The starting design is a nanobody modelled against a mostly helical face of formate dehydrogenase subunit delta from Halomonadaceae.

Target sequence: MALQQDEHLVRMVNQIAANLGGGRDEVQAVESIRNHVEKFWARSMKQRLIASLAKDDNELAPLARLATQQLAERQAQKER

Starting nanobody: EVQLVESGGGLVQAGGSLRLSCVASGIIVRNNALAWYRQPPGNERDWVATIFREMTMYADSVKGRFTVSRDNAKNTLYLQMNSLEPEDTATYYCWDYLRGIWGQGTLVTVSS

A model of the two together, with the target as the first chain:
Amino acid sequence: MALQQDEHLVRMVNQIAANLGGGRDEVQAVESIRNHVEKFWARSMKQRLIASLAKDDNELAPLARLATQQLAERQAQKER
Amino acid sequence: EVQLVESGGGLVQAGGSLRLSCVASGIIVRNNALAWYRQPPGNERDWVATIFREMTMYADSVKGRFTVSRDNAKNTLYLQMNSLEPEDTATYYCWDYLRGIWGQGTLVTVSS
Repeated sequence: MALQQDEHLVRMVNQIAANLGGGRDEVQAVESIRNHVEKFWARSMKQRLIASLAKDDNELAPLARLATQQLAERQAQKER
Repeated sequence: EVQLVESGGGLVQAGGSLRLSCVASGIIVRNNALAWYRQPPGNERDWVATIFREMTMYADSVKGRFTVSRDNAKNTLYLQMNSLEPEDTATYYCWDYLRGIWGQGTLVTVSS
């Protein structure tokens, strides 16, 4: 039930990463992806995406994974 | 050039229904993650619903009353709004996640 939505959220961020990461510097691409998700994804969507990092078999593409990790770090800092 | 054009807004009585449309050009709605947002008067834009492939997600305030869908042949995203309440009064926007593009908005006014 929740797995199907989580799989689609991972697919969404992978698609965004493929679009924003092509032909760009890796640092800039990761920051662009993270900033996009942070600004424009609903809180519930961000929370579920971050939770996917705990799964060993998540399908996060490399740039999307790095961006999601940055998002998680920033969210943890805000919550202290 | 990518454009999103919303329509279908108007004045409706509480308890009524409306269907909003978002006609896309330059992108294929079947393949893209899209959302509806709304901006109540004097407030910031609030997320309403998201659709991507088989996934739909809704804000708690509209769950069970609103349905997002698409017509791939017409390249159009829809928001069916039922059991409307005055608190649903807002300008409704279509949003493309991938390109960060907003439509111009369509005003919905729900009177008591």

Residues are numbered sequentially along each chain, not by an antibody scheme. The binder's CDR2 lies along the target helix that carries Gln5, His8, Leu9, Arg11 and Met12. CDR3 meets that helix farther along and also reaches target His36, Phe40 and Trp41, while framework residues rest against target Phe40, Ala42 and Met45. Every structure and outcome here comes from computational prediction, and none has been measured.

The first mutant carries L98F in CDR3, where the leucine rests against target Gln15, Ile16 and Asn19. It outperforms the starting design in silico by a wide margin and becomes the parent sequence, the best design so far, from which the next mutant is made. Phe98 keeps Gln15 and Ile16, reaches target Met12 and forms a backbone hydrogen bond with Asn19, although binder Tyr97 loses its backbone hydrogen bond with target His36. The ring probably covers the nonpolar surface of Met12 and Ile16 more fully than leucine does.

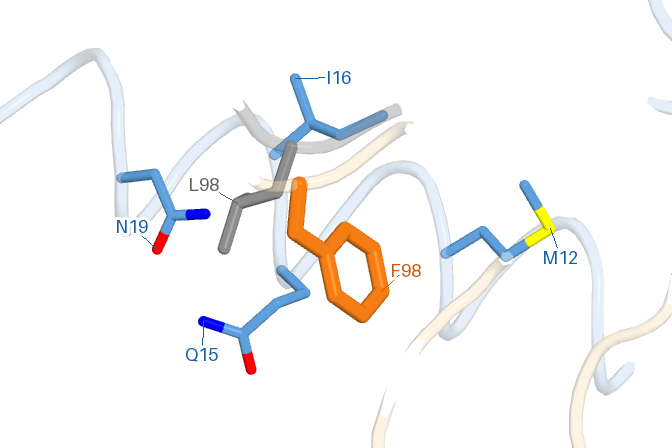
L98F is shown with the old side chain in gray, the new one in orange, and target Met12, Gln15, Ile16 and Asn19 in blue. Here and below, any dashes link polar atoms that lie close in one sampled model; some don't hold up in repeat predictions, and the text doesn't count them.

F98D replaces that ring, which lies on target Met12, Gln15 and Ile16, with a short acidic side chain. The mutant scores below the parent sequence. Asp98 hydrogen-bonds to Gln15 and the Tyr97 backbone bond returns, but position 98 no longer touches Met12 or Ile16, and binder Met57 leaves target Ser44. The added polar contacts apparently cannot repay the lost hydrophobic burial, and Phe98 stays.

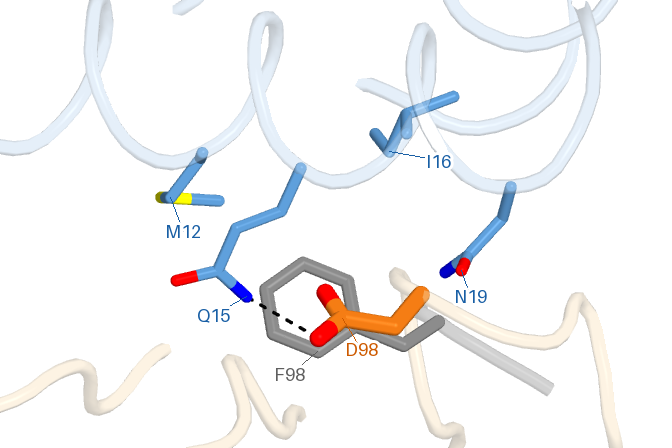
F98D is shown beside target Met12, Gln15, Ile16 and Asn19.

In CDR2, M55D changes a methionine that lies against target Gln5, His8 and Leu9. The modelled interface deteriorates sharply, and the substitution is dropped. The mutant cannot be placed reliably on the target, so its contacts are unknown. One plausible cause is the cost of burying a carboxylate beside Leu9 in place of a nonpolar chain.

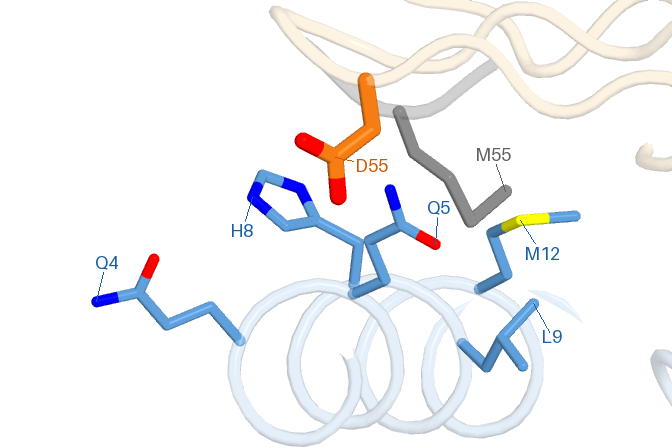
M55D is shown with target Gln4, Gln5, His8, Leu9 and Met12.

F52L exchanges the CDR2 ring that contacts target His8, Arg11 and Met12 for a branched aliphatic group. This is predicted to diminish binding greatly, so Phe52 is kept. The nanobody adopts a different pose, with Leu52 against target Glu26 and Val27. The move suggests that the flat ring helps hold CDR2 at its original site in a way that hydrophobicity alone does not.

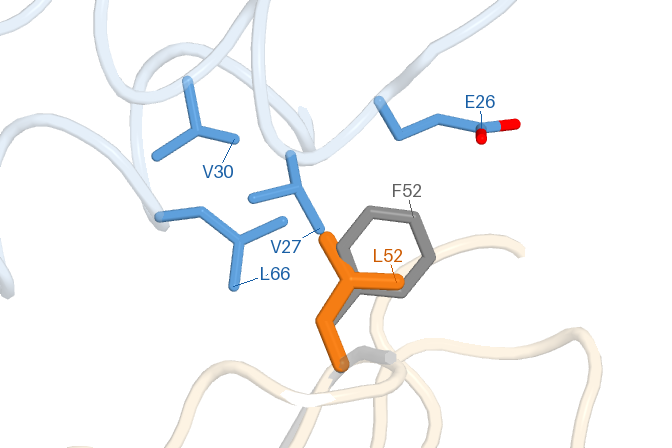
F52L is shown with the parent overlaid on the mutant's pose, near target Glu26, Val27, Val30 and Leu66.

W95F reduces the size of the CDR3 aromatic residue that leans on target Phe40. The modelled interface improves, and Phe95 joins the parent sequence. It still contacts Phe40, while binder Tyr97 now touches that ring too and regains its backbone hydrogen bond with target His36. The smaller side chain may let CDR3 settle more closely around Phe40.

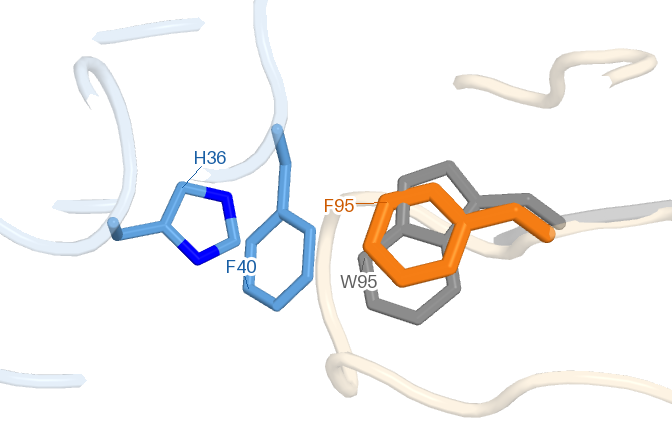
W95F is shown next to target His36 and Phe40.

A33M lengthens a CDR1 side chain whose methyl group touches target Met12. The mutant scores far below the parent sequence and is set aside. No dependable pose emerges for it. Alanine probably occupies a tight space over Met12 that has no room for a longer chain.

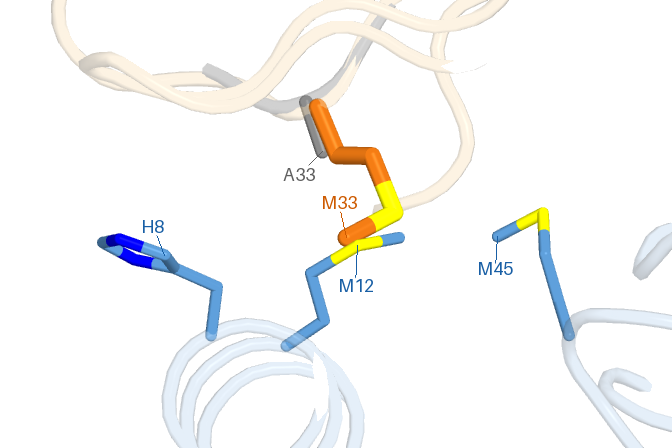
A33M is shown with the mutant overlaid on the parent's pose, beside target His8, Met12 and Met45.

F52S puts a small polar residue in place of the ring lying across target His8, Arg11 and Met12. It underperforms severely in silico, leaving the parent sequence unchanged. Ser52 only grazes His8 and Met12, binder Arg53 comes away from His8, and binder Tyr97 loses target Phe40. Arg53 also leaves the vicinity of the similarly charged Arg11, but any relief from repulsion seems small beside the lost packing.

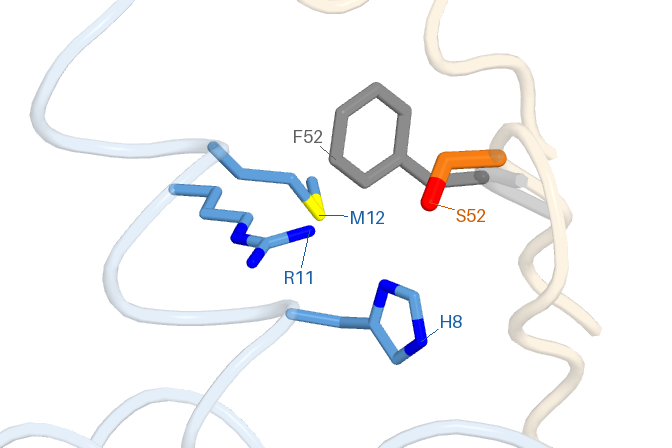
F52S is shown with target His8, Arg11 and Met12.

F52P replaces the same phenylalanine, and its contacts along the target helix, with proline. Predicted binding falls steeply, and Phe52 again remains. The mutant's position on the target is too uncertain to interpret. Proline may distort the CDR2 backbone, but the loss of the aromatic ring, shared with the leucine and serine mutants, is the simpler explanation.

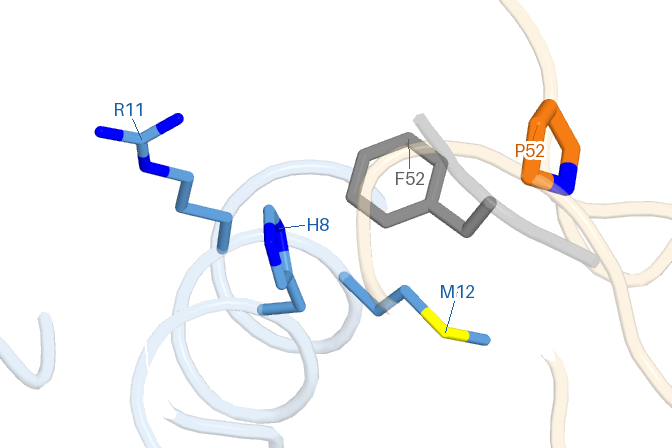
F52P is shown with the mutant superposed on the parent's pose, near target His8, Arg11 and Met12.

F95I swaps the CDR3 ring beside target Phe40 for a β-branched side chain. The mutant scores far below the parent sequence, which keeps Phe95. Ile95 still touches Phe40, so the contacts alone do not explain the drop. Ring-to-ring packing may offer a fit that isoleucine cannot reproduce.

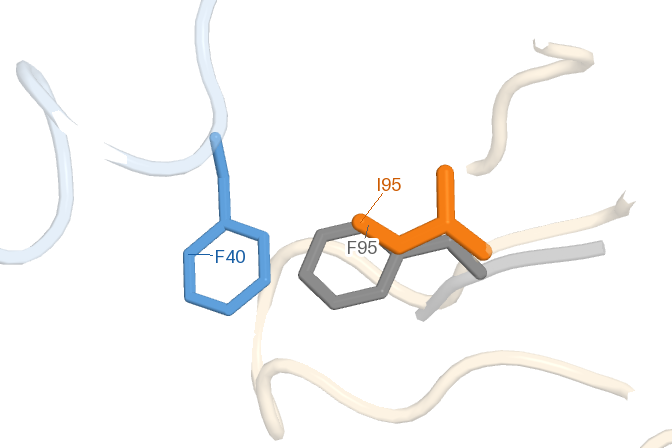
F95I is shown against target Phe40.

Y97F removes the hydroxyl from a CDR3 tyrosine that contacts target Met12, Phe40 and Trp41 and has a backbone hydrogen bond with His36. The mutant scores about level with the parent sequence and is not carried forward. Phe97 preserves all of these interactions and also touches target Met45. The hydroxyl therefore appears to contribute little.

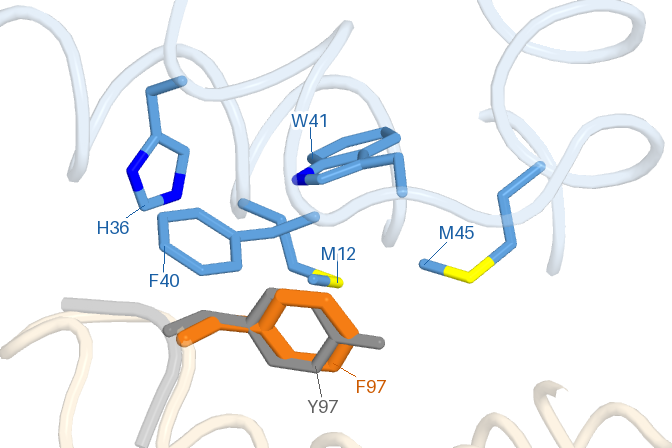
Y97F is shown among target Met12, His36, Phe40, Trp41 and Met45.

F98Y adds a hydroxyl to the residue that covers target Met12, Gln15 and Ile16 and has a backbone hydrogen bond with Asn19. The modelled interface deteriorates, and Phe98 is retained. Tyr98 hydrogen-bonds to Gln15 and stays against Ile16, but loses both Met12 and the bond with Asn19. As with aspartate, a polar group here seems to engage Gln15 at the expense of more useful packing.

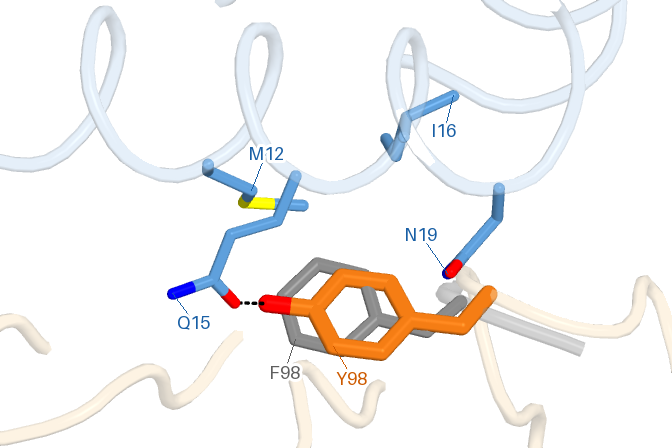
F98Y is shown alongside target Met12, Gln15, Ile16 and Asn19.

G100M introduces a side chain at a CDR3 glycine that has no consistent contact with the target. The substitution is predicted to boost binding and enters the parent sequence. Met100 lies against target His36 and Phe40, while binder Tyr97 gives up its backbone hydrogen bond with His36. The flexible thioether chain probably buries enough of these rings to outweigh that loss.

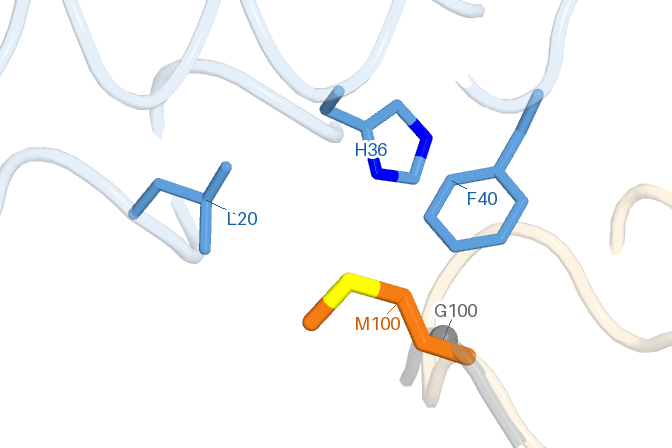
G100M is shown near target Leu20, His36 and Phe40.

T50Y places a large aromatic group at a CDR2 threonine that touches target Met45. The mutant underperforms heavily in silico and is discarded. Tyr50 reaches target Leu9 and Met12 as well as Met45, but binder Thr56 loses its backbone hydrogen bond with target Gln5, and binder Met57 trades target Leu9 for Arg48. The ring may wedge the rest of CDR2 out of position despite making more contacts itself.

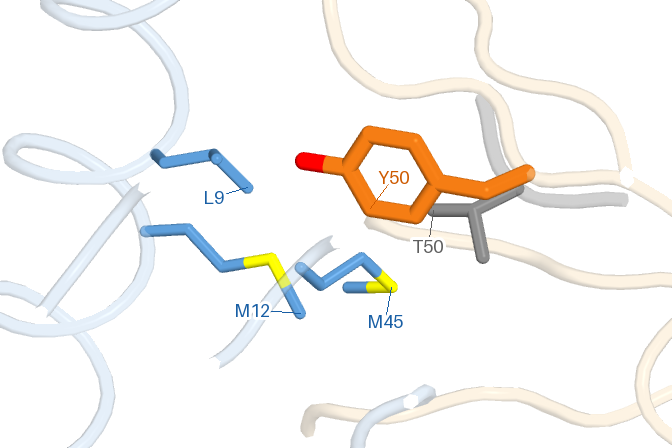
T50Y is shown with target Leu9, Met12 and Met45.

Y97I substitutes an aliphatic chain for the ring now nestled among target Met12, Phe40, Trp41 and Met45. The modelled interface deteriorates greatly, so Tyr97 stays. Ile97 recovers the backbone bond with target His36 but keeps only Met12 of the ring's partners, and binder Trp102 loses Phe40. Given that phenylalanine is tolerated, this site appears to need a broad ring spanning the target's helices and loop.

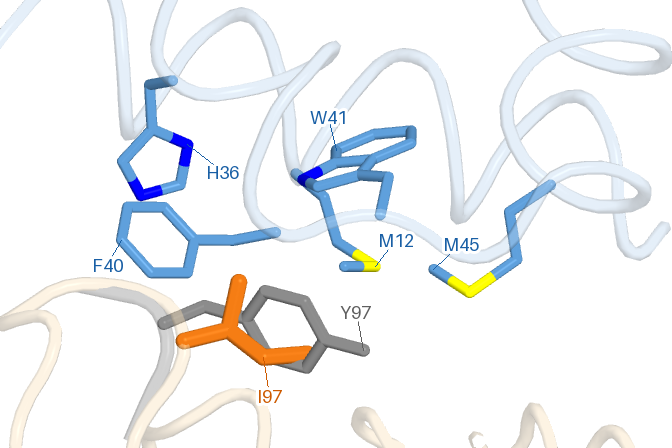
Y97I is shown beside target Met12, His36, Phe40, Trp41 and Met45.

F95W restores the original tryptophan where phenylalanine contacts target Phe40, this time with Met100 in the binder. The mutant scores below the parent sequence and is not adopted. Trp95 still meets Phe40, but Met100 no longer does, and binder Tyr97 loses target Met45. This agrees with the earlier inference that the larger indole crowds its CDR3 neighbours.

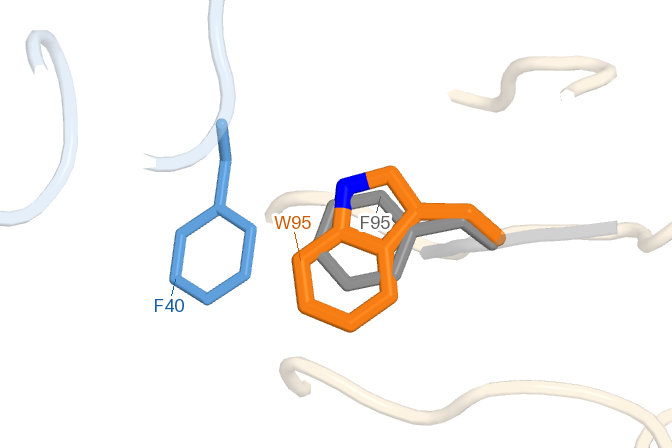
F95W is shown next to target Phe40.

M55L puts a branched nonpolar side chain where the CDR2 methionine contacts target Gln5, His8 and Leu9. Predicted binding is essentially unchanged, and the parent sequence keeps Met55. Leu55 holds Gln5 and Leu9 but not His8. Elsewhere in the binder, Phe52 also loses target His8, Tyr97 loses target Met45, and Met57 exchanges target Leu9 for Arg48. These losses do not account for the level result, but the contrast with aspartate suggests that nonpolar character matters more here than exact shape.

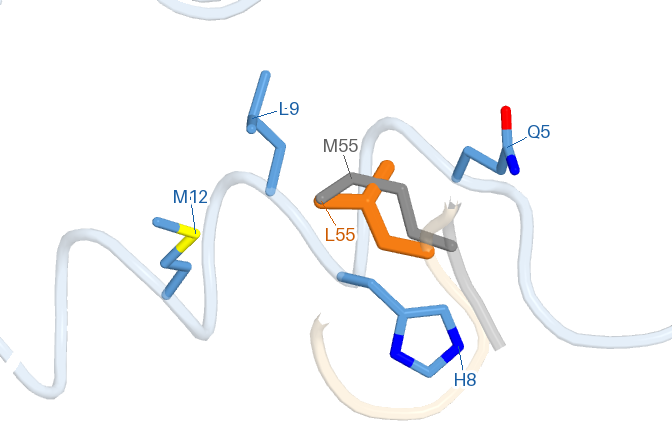
M55L is shown with target Gln5, His8, Leu9 and Met12.

The best design overall combines W95F, L98F and G100M, all in CDR3, and far outperforms the starting nanobody in silico. Its interface is predicted with confidence.

Final sequence: EVQLVESGGGLVQAGGSLRLSCVASGIIVRNNALAWYRQPPGNERDWVATIFREMTMYADSVKGRFTVSRDNAKNTLYLQMNSLEPEDTATYYCFDYFRMIWGQGTLVTVSS

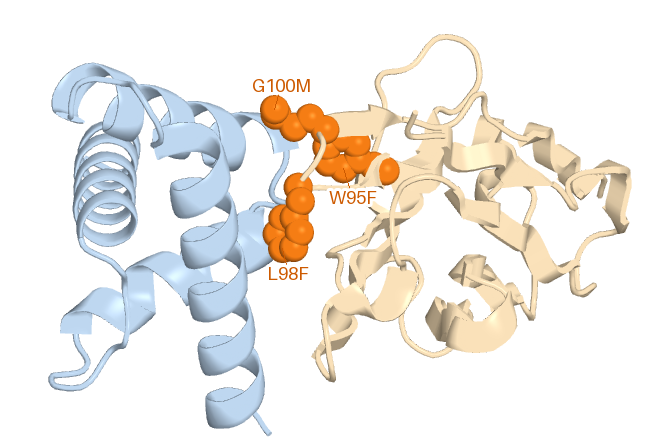
The final complex is shown with the target in pale blue, the binder in pale orange, and the side chains changed by W95F, L98F and G100M as orange spheres.

The predictions favor a binder that covers target Met12 and Phe40, and the surfaces around them, with well-sized nonpolar side chains. Aromatic rings at binder positions 52, 95, 97 and 98 appear to carry the interface. Phenylalanine is the best residue tried at 52, against target His8, Arg11 and Met12; at 95, against Phe40; and at 98, against Met12, Gln15 and Ile16. Position 97 accepts either tyrosine or phenylalanine between target Met12 and Trp41. Methionine at 100 extends the modelled interface over target His36 and Phe40, and methionine or leucine suits position 55 beside target Leu9.

The predictions disfavor removing the ring at 52, 95 or 97, enlarging it to tryptophan at 95, placing aspartate at 55 or 98, and adding a hydroxyl to Phe98. They also prefer the small Ala33 and Thr50 to the bulkier residues tried there. On this modelled surface, an extra hydrogen bond or contact is a poor trade when it disturbs the surrounding hydrophobic fit.